# Nanobody mutants against a ketosteroid isomerase homolog

The target is the ketosteroid isomerase homolog from Parafilimonas; the sequence shown may be one domain of it.

Target sequence: MLMAATVNAAFSQNDDKANVLAVERNVADAFSKHSIPTLLAIFTDDATIITPSGQLITKQQLQHRAQPINGLTLSDMQVKIKGNIAIVTGMQTETGKDASGGPYSLKSYFTDVLERKNGAWLITASQATPVQ

Starting nanobody, numbered sequentially along the chain: QVQLVESGGGLVQAGGSLRLSCAASGITFSRYITAWYRQDPGKQRALVARIYRLGYKLYDDSVKGRFTISRDNAKNTVHLQMNSLKPEDTAVYYCNADRDYTPDNYWGQGTQVTVSS

The predicted pose of the binder on its target:
């Protein structure tokens, strides 16, 4: 049936924004649950990450965080799809324990760039900027 | 070997000011998140002020508008200007340097601040 193949392709295209948002929520969940394998799978091998503290890191360095994040929540996300590239902007709130073991909270604006590889969306660049 | 050395504590009357200093050897503060913490007897150290590598500053709500954290990269020092001091500010104050994606977490020995009413 010729129409069955066309329907599947159209359905897959309609999911792009939803799939990109699901990746962002999966990142936040993986940080909150301390899931290093999930974090490494979500980023491309050559991803560049600029943390709220101003460090430029690779995805492999994510596993060496001295004080893990206890929670990461995302809000106000907007998604732009440009073929195999997606740009997400939004607000993130990071909570965790500081160097003494006491609680902290940090709000940042973020921009993530994602690329589609082999049918999956992966983050290839990420930057967060703290707000007051 | 890394050493952080605090100075500038002491006894001061309420309403007065103190300036705490922290000098580092063995590390360069500009590569670290640096902070001042306070400790009351029997309690966990609590954040007072933090300065991130690129200059973003965070303060505990109780000290906003009274305390200012700063970093002098040329002297490799971090400071806490403490104005309008209250008896509740009495504590041992500690300098801290850490970096998120390494095990580095360095502390000074502390300096006593005592604010009399």
């Amino acid at each position: 049936m010729l129409m069955a193949a066309t329907v599947n392709a159209a359905f897959s295209q309609n999911d792009d924004k939803a799939n990109v948002l699901a990746v962002e929520r999966n990142v936040a969940d993986a940080f909150s649950k301390h899931s290093i394998p999930t974090l490494l799978a979500i980023f491309t091998d050559d991803a560049t990450i600029i943390t709220p503290s101003g460090q430029l890191i690779t995805k492999q360095q994510l596993q060496h965080r001295a004080q893990p994040i206890n929670g990461l929540t995302l809000s106000d996300m907007q998604v732009k799809i440009k073929g195999n590239i997606a740009i997400v902007t939004g607000m993130q709130t990071e909570t965790g324990k500081d160097a003494s073991g006491g609680p902290y909270s940090l709000k940042s604006y973020f921009t993530d760039v994602l690329e589609r590889k082999n049918g999956a969306w992966l983050i290839t660049a990420s930057q967060a900027t703290p707000v007051q | 070997q890394v050493q952080l050395v605090e100075s500038g504590g002491g006894l001061v009357q309420a309403g007065g000011s103190l300036r705490l200093s922290c000098a580092a050897s063995g590390i360069t503060f500009s590569r670290y998140i640096t902070a001042w913490y306070r400790q009351d007897p029997g309690k966990q150290r609590a954040l007072v002020a933090r300065i991130y590598r690129l200059g973003y500053k965070l303060y505990d709500d109780s000290v906003k508008g009274r305390f200012t954290i700063s970093r002098d990269n040329a002297k490799n020092t971090v400071h806490l200007q403490m104005n309008s001091l209250k008896p509740e500010d009495t504590a041992v104050y500690y300098c801290n340097a850490d970096r998120d994606y390494t095990p580095d977490n360095y502390w000074g020995q502390g300096t006593q601040v005592t604010v009399s009413s």

Structures and binding effects alike are model predictions here, not experimental findings.

## Tyr101 of CDR3 and Arg50 of CDR2

The first mutant carries Tyr101Asn, in CDR3, and is predicted to be strongly deleterious relative to the starting design, which therefore remains the working design. Tyr101 lies against the target's Thr51, Ile57, Gln61, Leu62 and Arg65, and also hydrogen-bonds to Arg65. With Asn101 the model finds no placement it trusts, so no replacement contacts can be described. Asparagine is smaller and has no aromatic ring, and it probably cannot cover the same mixed surface.

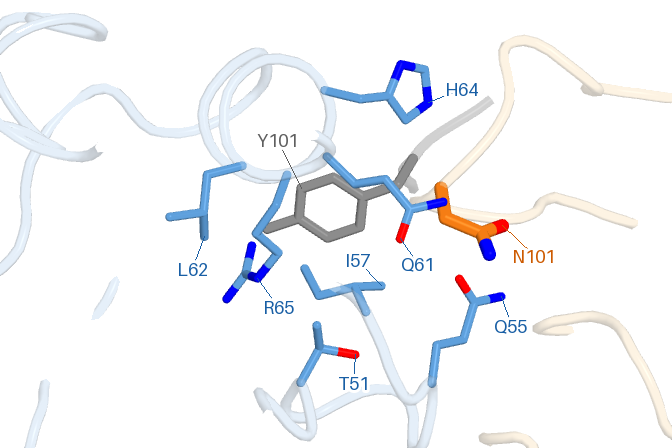
Close-up of Tyr101Asn (old side chain gray, new one orange) with the target's Thr51, Gln55, Ile57, Gln61, Leu62, His64 and Arg65 in blue. Dashes in these pictures mark polar contacts in a single prediction; the description keeps to bonds found in a majority of the models.

Arg50Gln, in CDR2, is predicted to be deleterious, and the mutation is not carried forward. In the working design, Arg50 forms a salt bridge with the target's Asp98. Glutamine is polar but uncharged, so it cannot replace that ionic pairing, which is the likely reason for the loss. The mutant's own pose is too uncertain to show what Gln50 does instead.

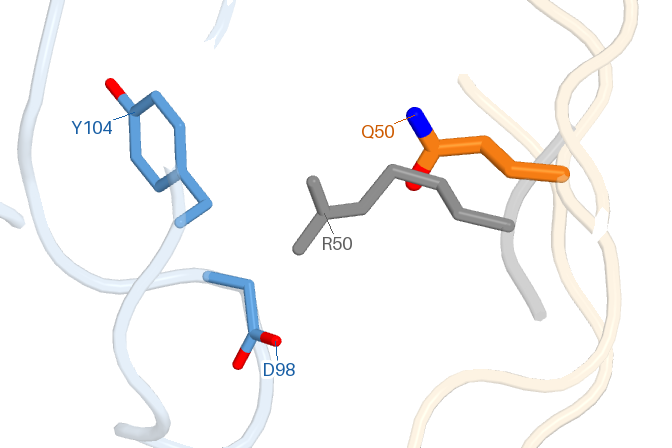
Close-up of Arg50Gln with the target's Asp98 and Tyr104.

The next mutant returns to CDR3 with Tyr101Arg. It is predicted to weaken binding greatly, and Tyr101 stays in the working design. The position again loses its ring beside Ile57 and Leu62 and its hydrogen bond to Arg65, with no reliable new pose to replace them. Arginine is long enough to reach across this surface, but it brings a positive charge towards the target's own Arg65, and repulsion between the two is a plausible cause.

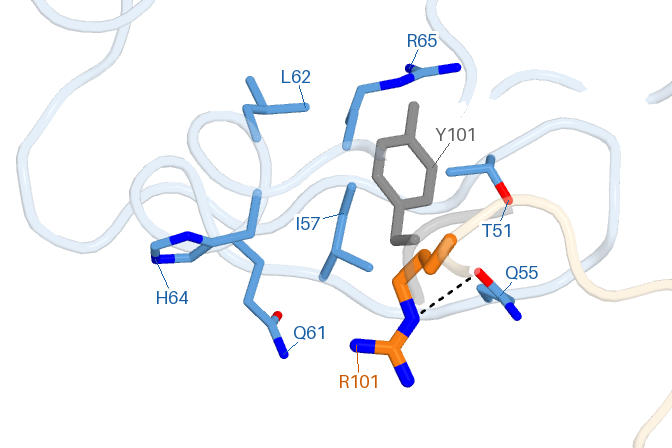
Close-up of Tyr101Arg with the target's Thr51, Gln55, Ile57, Gln61, Leu62, His64 and Arg65.

## Leu54 and its surroundings in CDR2, with Ile33 and Tyr101

Leu54Gly, in CDR2, is predicted to be strongly deleterious and is set aside. The binder's Leu54 rests on the target's Gly54, a residue that offers no side chain of its own. Glycine in the binder removes the only side chain at this contact, which probably leaves the spot poorly filled. The model gives no dependable pose for the mutant.

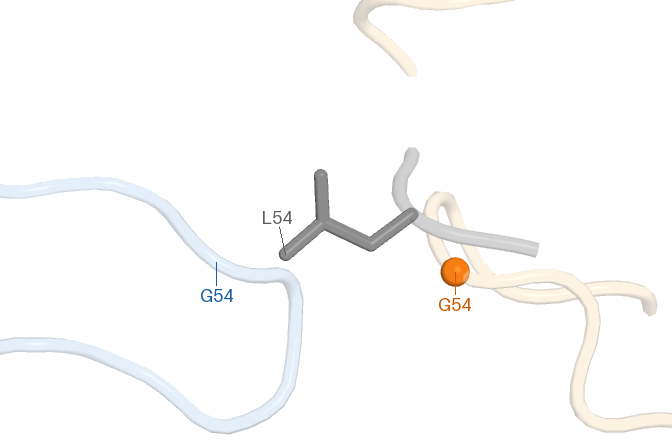
Close-up of the binder's Leu54Gly with the target's Gly54.

At the same position, Leu54Thr is also predicted to be deleterious, though less severely than the glycine mutation, and leucine is retained. Threonine restores some bulk over the target's Gly54, but it is shorter than leucine and carries a polar hydroxyl. The result suggests that partial filling is not enough, although the pose of Thr54 is itself unresolved.

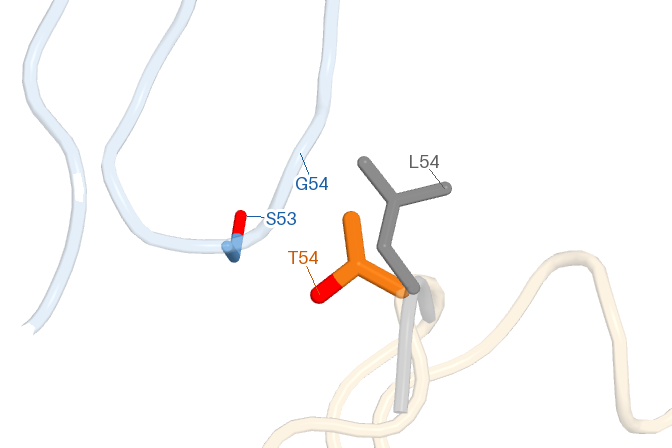
Close-up of the binder's Leu54Thr, laid onto the earlier design's pose, with the target's Ser53 and Gly54.

The following mutant combines Ile33Val in CDR1 with Tyr101Glu in CDR3. The pair is predicted to be strongly deleterious, and neither mutation enters the working design. Ile33 sits on the target's Ser53, while Tyr101 makes the broad contact around Ile57, Leu62 and Arg65 already described. Glutamate could in principle attract Arg65, but it lacks the aromatic surface, and its charge suits Ile57 and Leu62 poorly. Because the mutations are made together and no pose is trusted, the share of each is unknown.

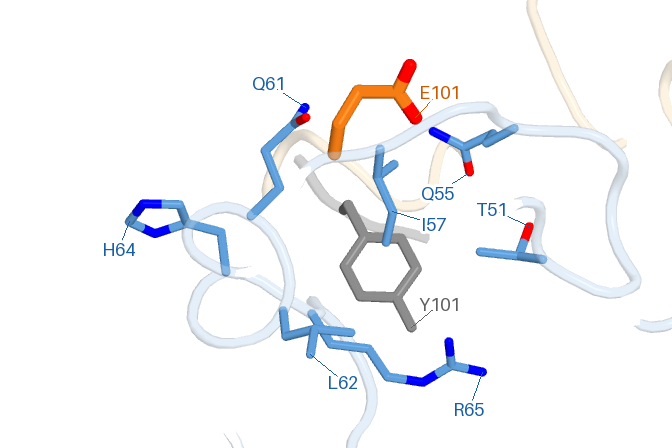
Close-up of Tyr101Glu, laid onto the earlier design's pose, with the target's Thr51, Gln55, Ile57, Gln61, Leu62, His64 and Arg65.

Leu58Met, towards the end of CDR2, is predicted to be beneficial, and Met58 becomes part of the working design. Leu58 comes only marginally close to the target's Leu106; Met58 has similarly light contact with Ser105 and Leu106. Both side chains are apolar, so the character of the position is preserved. Contacts this slight do not really explain the gain.

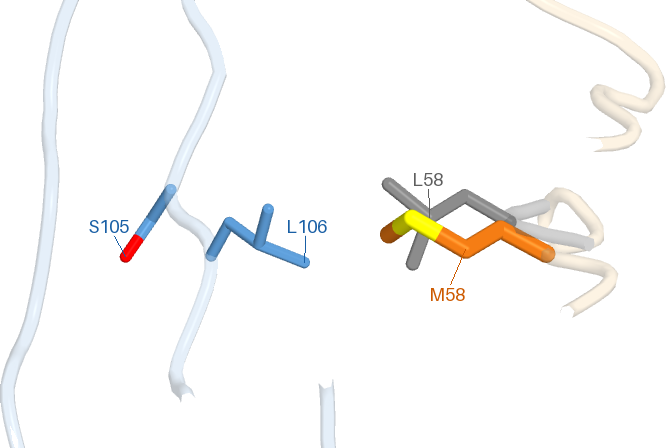
Close-up of Leu58Met with the target's Ser105 and Leu106.

Two CDR2 mutations come next, Arg50Trp and Leu54Tyr, and together they are predicted to be strongly deleterious. The working design keeps Arg50 and Leu54. In its current pose Arg50 is only lightly in touch with the target's Asp98, while Leu54 still rests on the target's Gly54. Tryptophan removes the positive charge facing Asp98, and tyrosine places a larger ring where leucine fits. Either change could be harmful, but the pair cannot be separated, and the model does not settle on a pose.

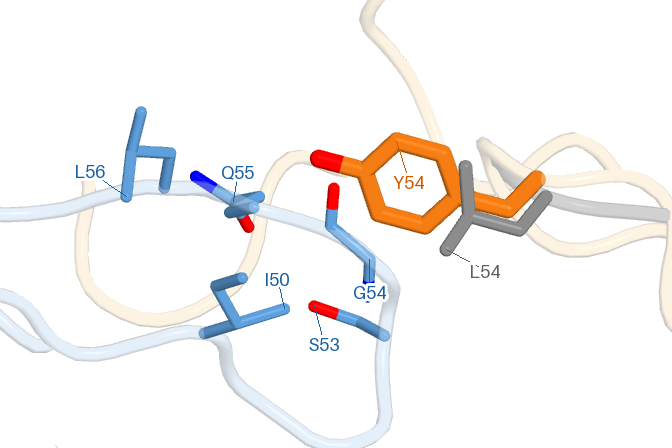
Close-up of the binder's Leu54Tyr, laid onto the earlier design's pose, with the target's Ile50, Ser53, Gly54, Gln55 and Leu56.

## The CDR3 loop from Asp98 to Thr102

Asp100Val, in CDR3, is predicted to weaken binding greatly, so Asp100 is kept. Its side chain forms a salt bridge with the target's Arg65, and its backbone hydrogen-bonds to Gln55 and to the backbone of Ala66. Valine has no charge with which to hold Arg65, and losing that ionic partner is the simplest explanation. Whether the backbone contacts survive cannot be judged, since the mutant has no confident pose.

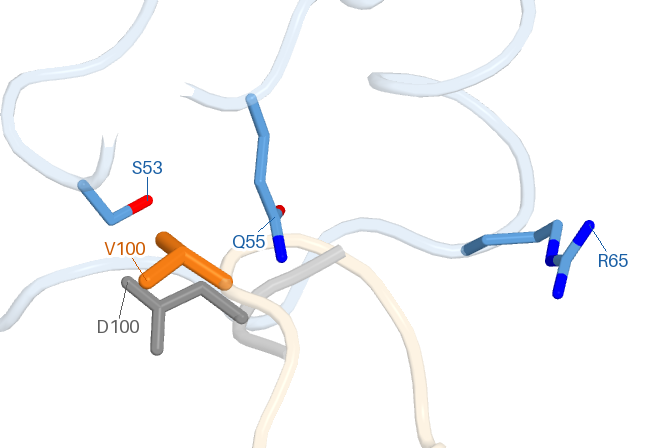
Close-up of Asp100Val with the target's Ser53, Gln55 and Arg65.

Tyr101Val is predicted to be deleterious and is rejected, although the penalty is smaller than for asparagine or arginine at this position. In the working design Tyr101 contacts Thr51, Ile57, Leu62 and Arg65 on the target and hydrogen-bonds to Arg65. Valine is apolar, as Ile57 and Leu62 are, but it is much smaller than tyrosine and cannot form the side-chain hydrogen bond. Apolar character alone therefore seems insufficient, with the usual caution that the mutant's pose is unclear.

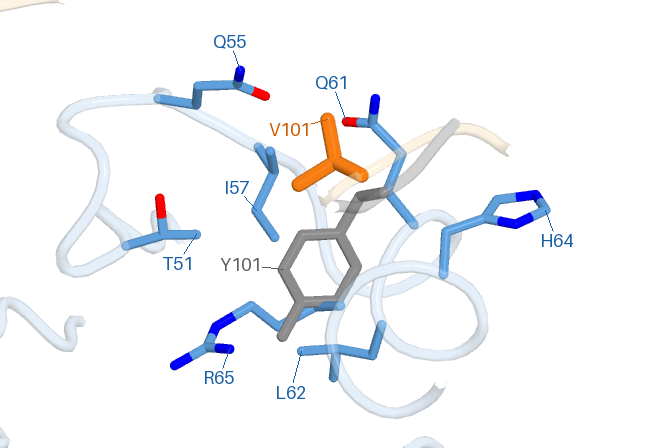
Close-up of Tyr101Val with the target's Thr51, Gln55, Ile57, Gln61, Leu62, His64 and Arg65.

One residue further along, Thr102Asn is predicted to be beneficial and is carried forward. Thr102 only skims the target's His64 and Ala66. Asn102 lies against Gln61, and its backbone hydrogen-bonds with that of His64. Nearby, the backbone of Tyr101 gains a hydrogen bond to Gln55 and Pro103 comes to rest on Ala66, while Asn105 loses its hydrogen bond to the backbone of Ala99. Asparagine's polar side chain plausibly suits the equally polar Gln61, and the contacts gained outnumber the one lost.

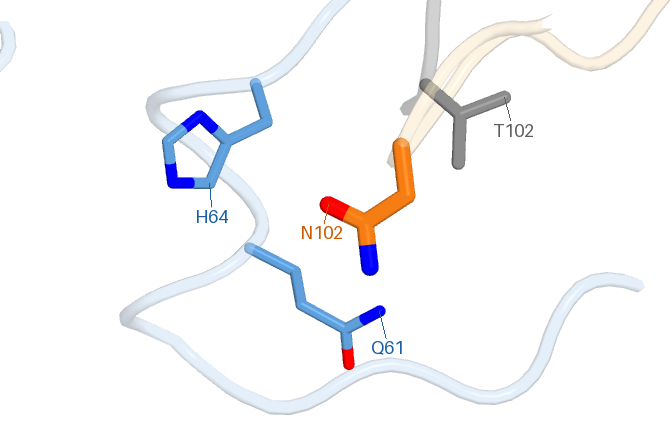
Close-up of Thr102Asn with the target's Gln61 and His64.

The next mutant pairs Asp98Gly with Tyr101Leu, both in CDR3, and is predicted to be strongly deleterious. Asp98 and Tyr101 both remain. The binder's Asp98 sits on the target's Ala99, a contact for which glycine has no side chain. Leucine offers apolar bulk near Ile57 and Leu62, but neither an aromatic ring nor a hydroxyl for Arg65. The outcome agrees with the other replacements of Tyr101, yet the glycine mutation may contribute, and no reliable pose helps to divide the effect.

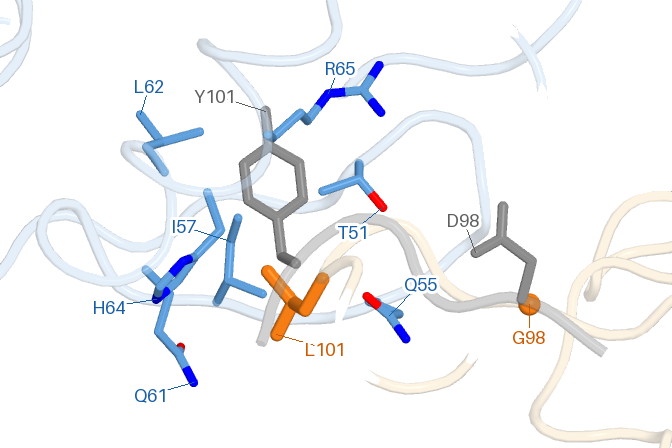
Close-up of Tyr101Leu and the binder's Asp98Gly with the target's Thr51, Gln55, Ile57, Gln61, Leu62, His64 and Arg65.

## Positions 52, 53 and 56 of CDR2, and position 98 of CDR3

Arg53Ile, in CDR2, is predicted to strengthen binding greatly, and Ile53 joins the working design. Arg53 lies against the target's Gly54 and Gln55, with no acidic residue among its contacts. Ile53 keeps both neighbours, adds Ser53, and forms a backbone-to-backbone hydrogen bond with that serine. Asn105 also recovers its hydrogen bond to the backbone of Ala99. A likely reason is that an uncharged side chain fits better where arginine's charge has no partner.

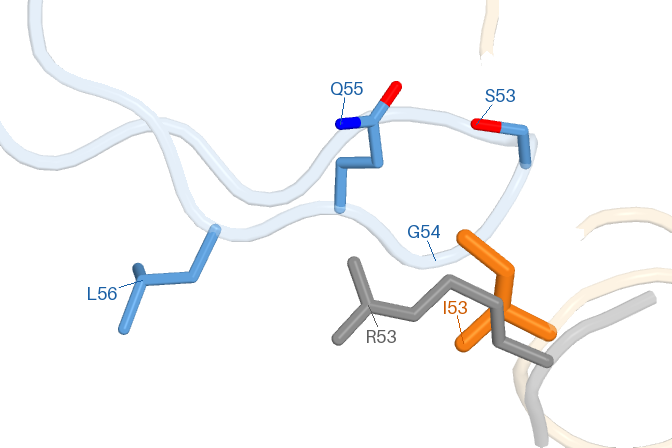
Close-up of the binder's Arg53Ile with the target's Ser53, Gly54, Gln55 and Leu56.

Tyr52Leu, the neighbouring CDR2 mutation, is predicted to be neutral, and the working design keeps Tyr52. Tyrosine touches the target's Ser53 and Leu106, whereas Leu52 touches only Ser53. Met58 now rests on Leu106 instead, which may offset the lost contact. An aromatic ring does not appear essential here.

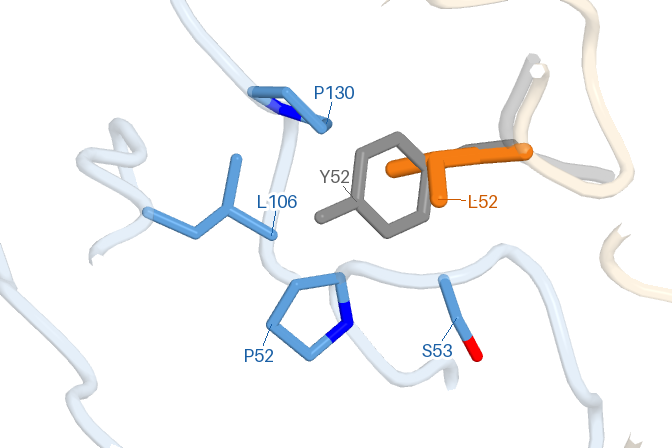
Close-up of Tyr52Leu with the target's Pro52, Ser53, Leu106 and Pro130.

The next mutant joins Tyr56Phe in CDR2 to Asp98Asn in CDR3. The combination is predicted to be beneficial, and both mutations are adopted. Phe56 keeps the contacts of Tyr56 with the target's Leu106, Pro130, Val131 and Gln132, but gives up a hydrogen bond to the backbone of Val131. Asn98 stays on the target's Ala99, and Tyr37 in the framework gains a hydrogen bond to the target's Asp98. Removing a negative charge from the binder near that aspartate may help, but the two mutations are not tested apart, so neither can be credited alone.

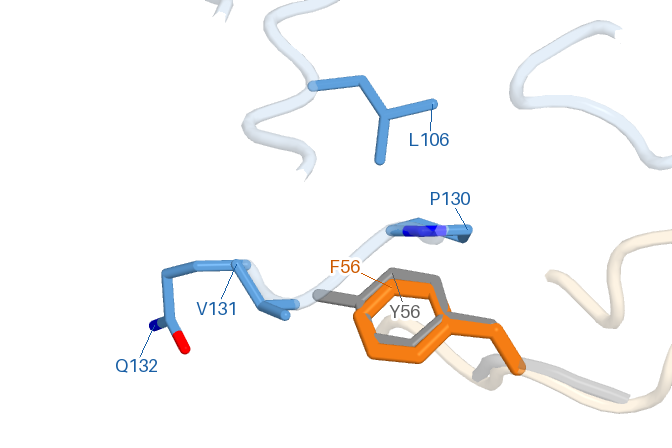
Close-up of Tyr56Phe with the target's Leu106, Pro130, Val131 and Gln132.

This mutant is the best design overall. It differs from the starting nanobody by Arg53Ile, Tyr56Phe, Leu58Met, Asp98Asn and Thr102Asn, is predicted to bind far better, and has a confidently modelled interface.

Best design: QVQLVESGGGLVQAGGSLRLSCAASGITFSRYITAWYRQDPGKQRALVARIYILGFKMYDDSVKGRFTISRDNAKNTVHLQMNSLKPEDTAVYYCNANRDYNPDNYWGQGTQVTVSS

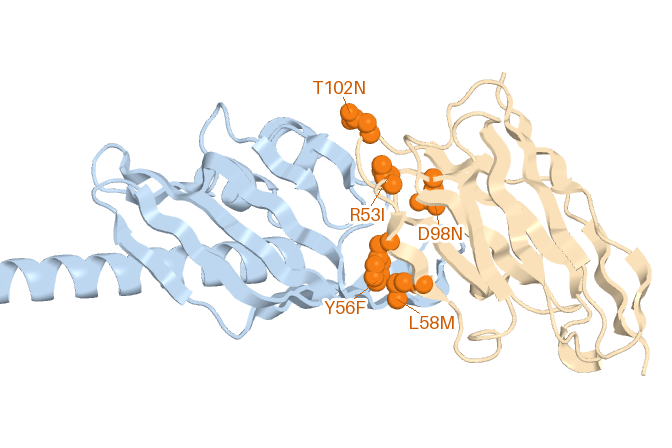
The whole complex, with the target in pale blue, the binder in pale orange and the side chains that differ from the starting design as orange spheres.

## What this target wants from a binder

The predictions favor a CDR3 loop anchored by Asp100 and Tyr101. Position 100 calls for a negative charge to pair with the target's Arg65; valine, the only replacement tried, is strongly disfavored. Position 101 calls for tyrosine, whose ring and hydroxyl together suit a surface that is part apolar and part polar. Asparagine, arginine and valine each fail there alone, and glutamate and leucine fail in combinations that leave their own share uncertain. At position 102, polar asparagine is favored over threonine.

In CDR2, position 50 should keep the positive charge that faces the target's Asp98. Glutamine is disfavored, as is tryptophan, though the latter is tried only alongside a change at Leu54. Position 54 favors leucine over the smaller glycine and threonine; tyrosine is doubtful for the same reason of pairing. At position 53, uncharged isoleucine is strongly favored over arginine. Position 52 accepts tyrosine or leucine.

Position 56 favors an aromatic side chain against Leu106, Pro130 and Val131, and phenylalanine appears at least tolerable there. Asparagine at position 98 is promising, but its benefit is not separated from that of Phe56. Methionine is preferred over leucine at position 58, for reasons the contacts leave open.

The main things to avoid are therefore removing the charges that face Asp98 and Arg65, shrinking Leu54 or Tyr101, and placing a positive charge at position 53 or 101. All of this describes what the model prefers; whether any of these nanobodies truly binds remains unknown.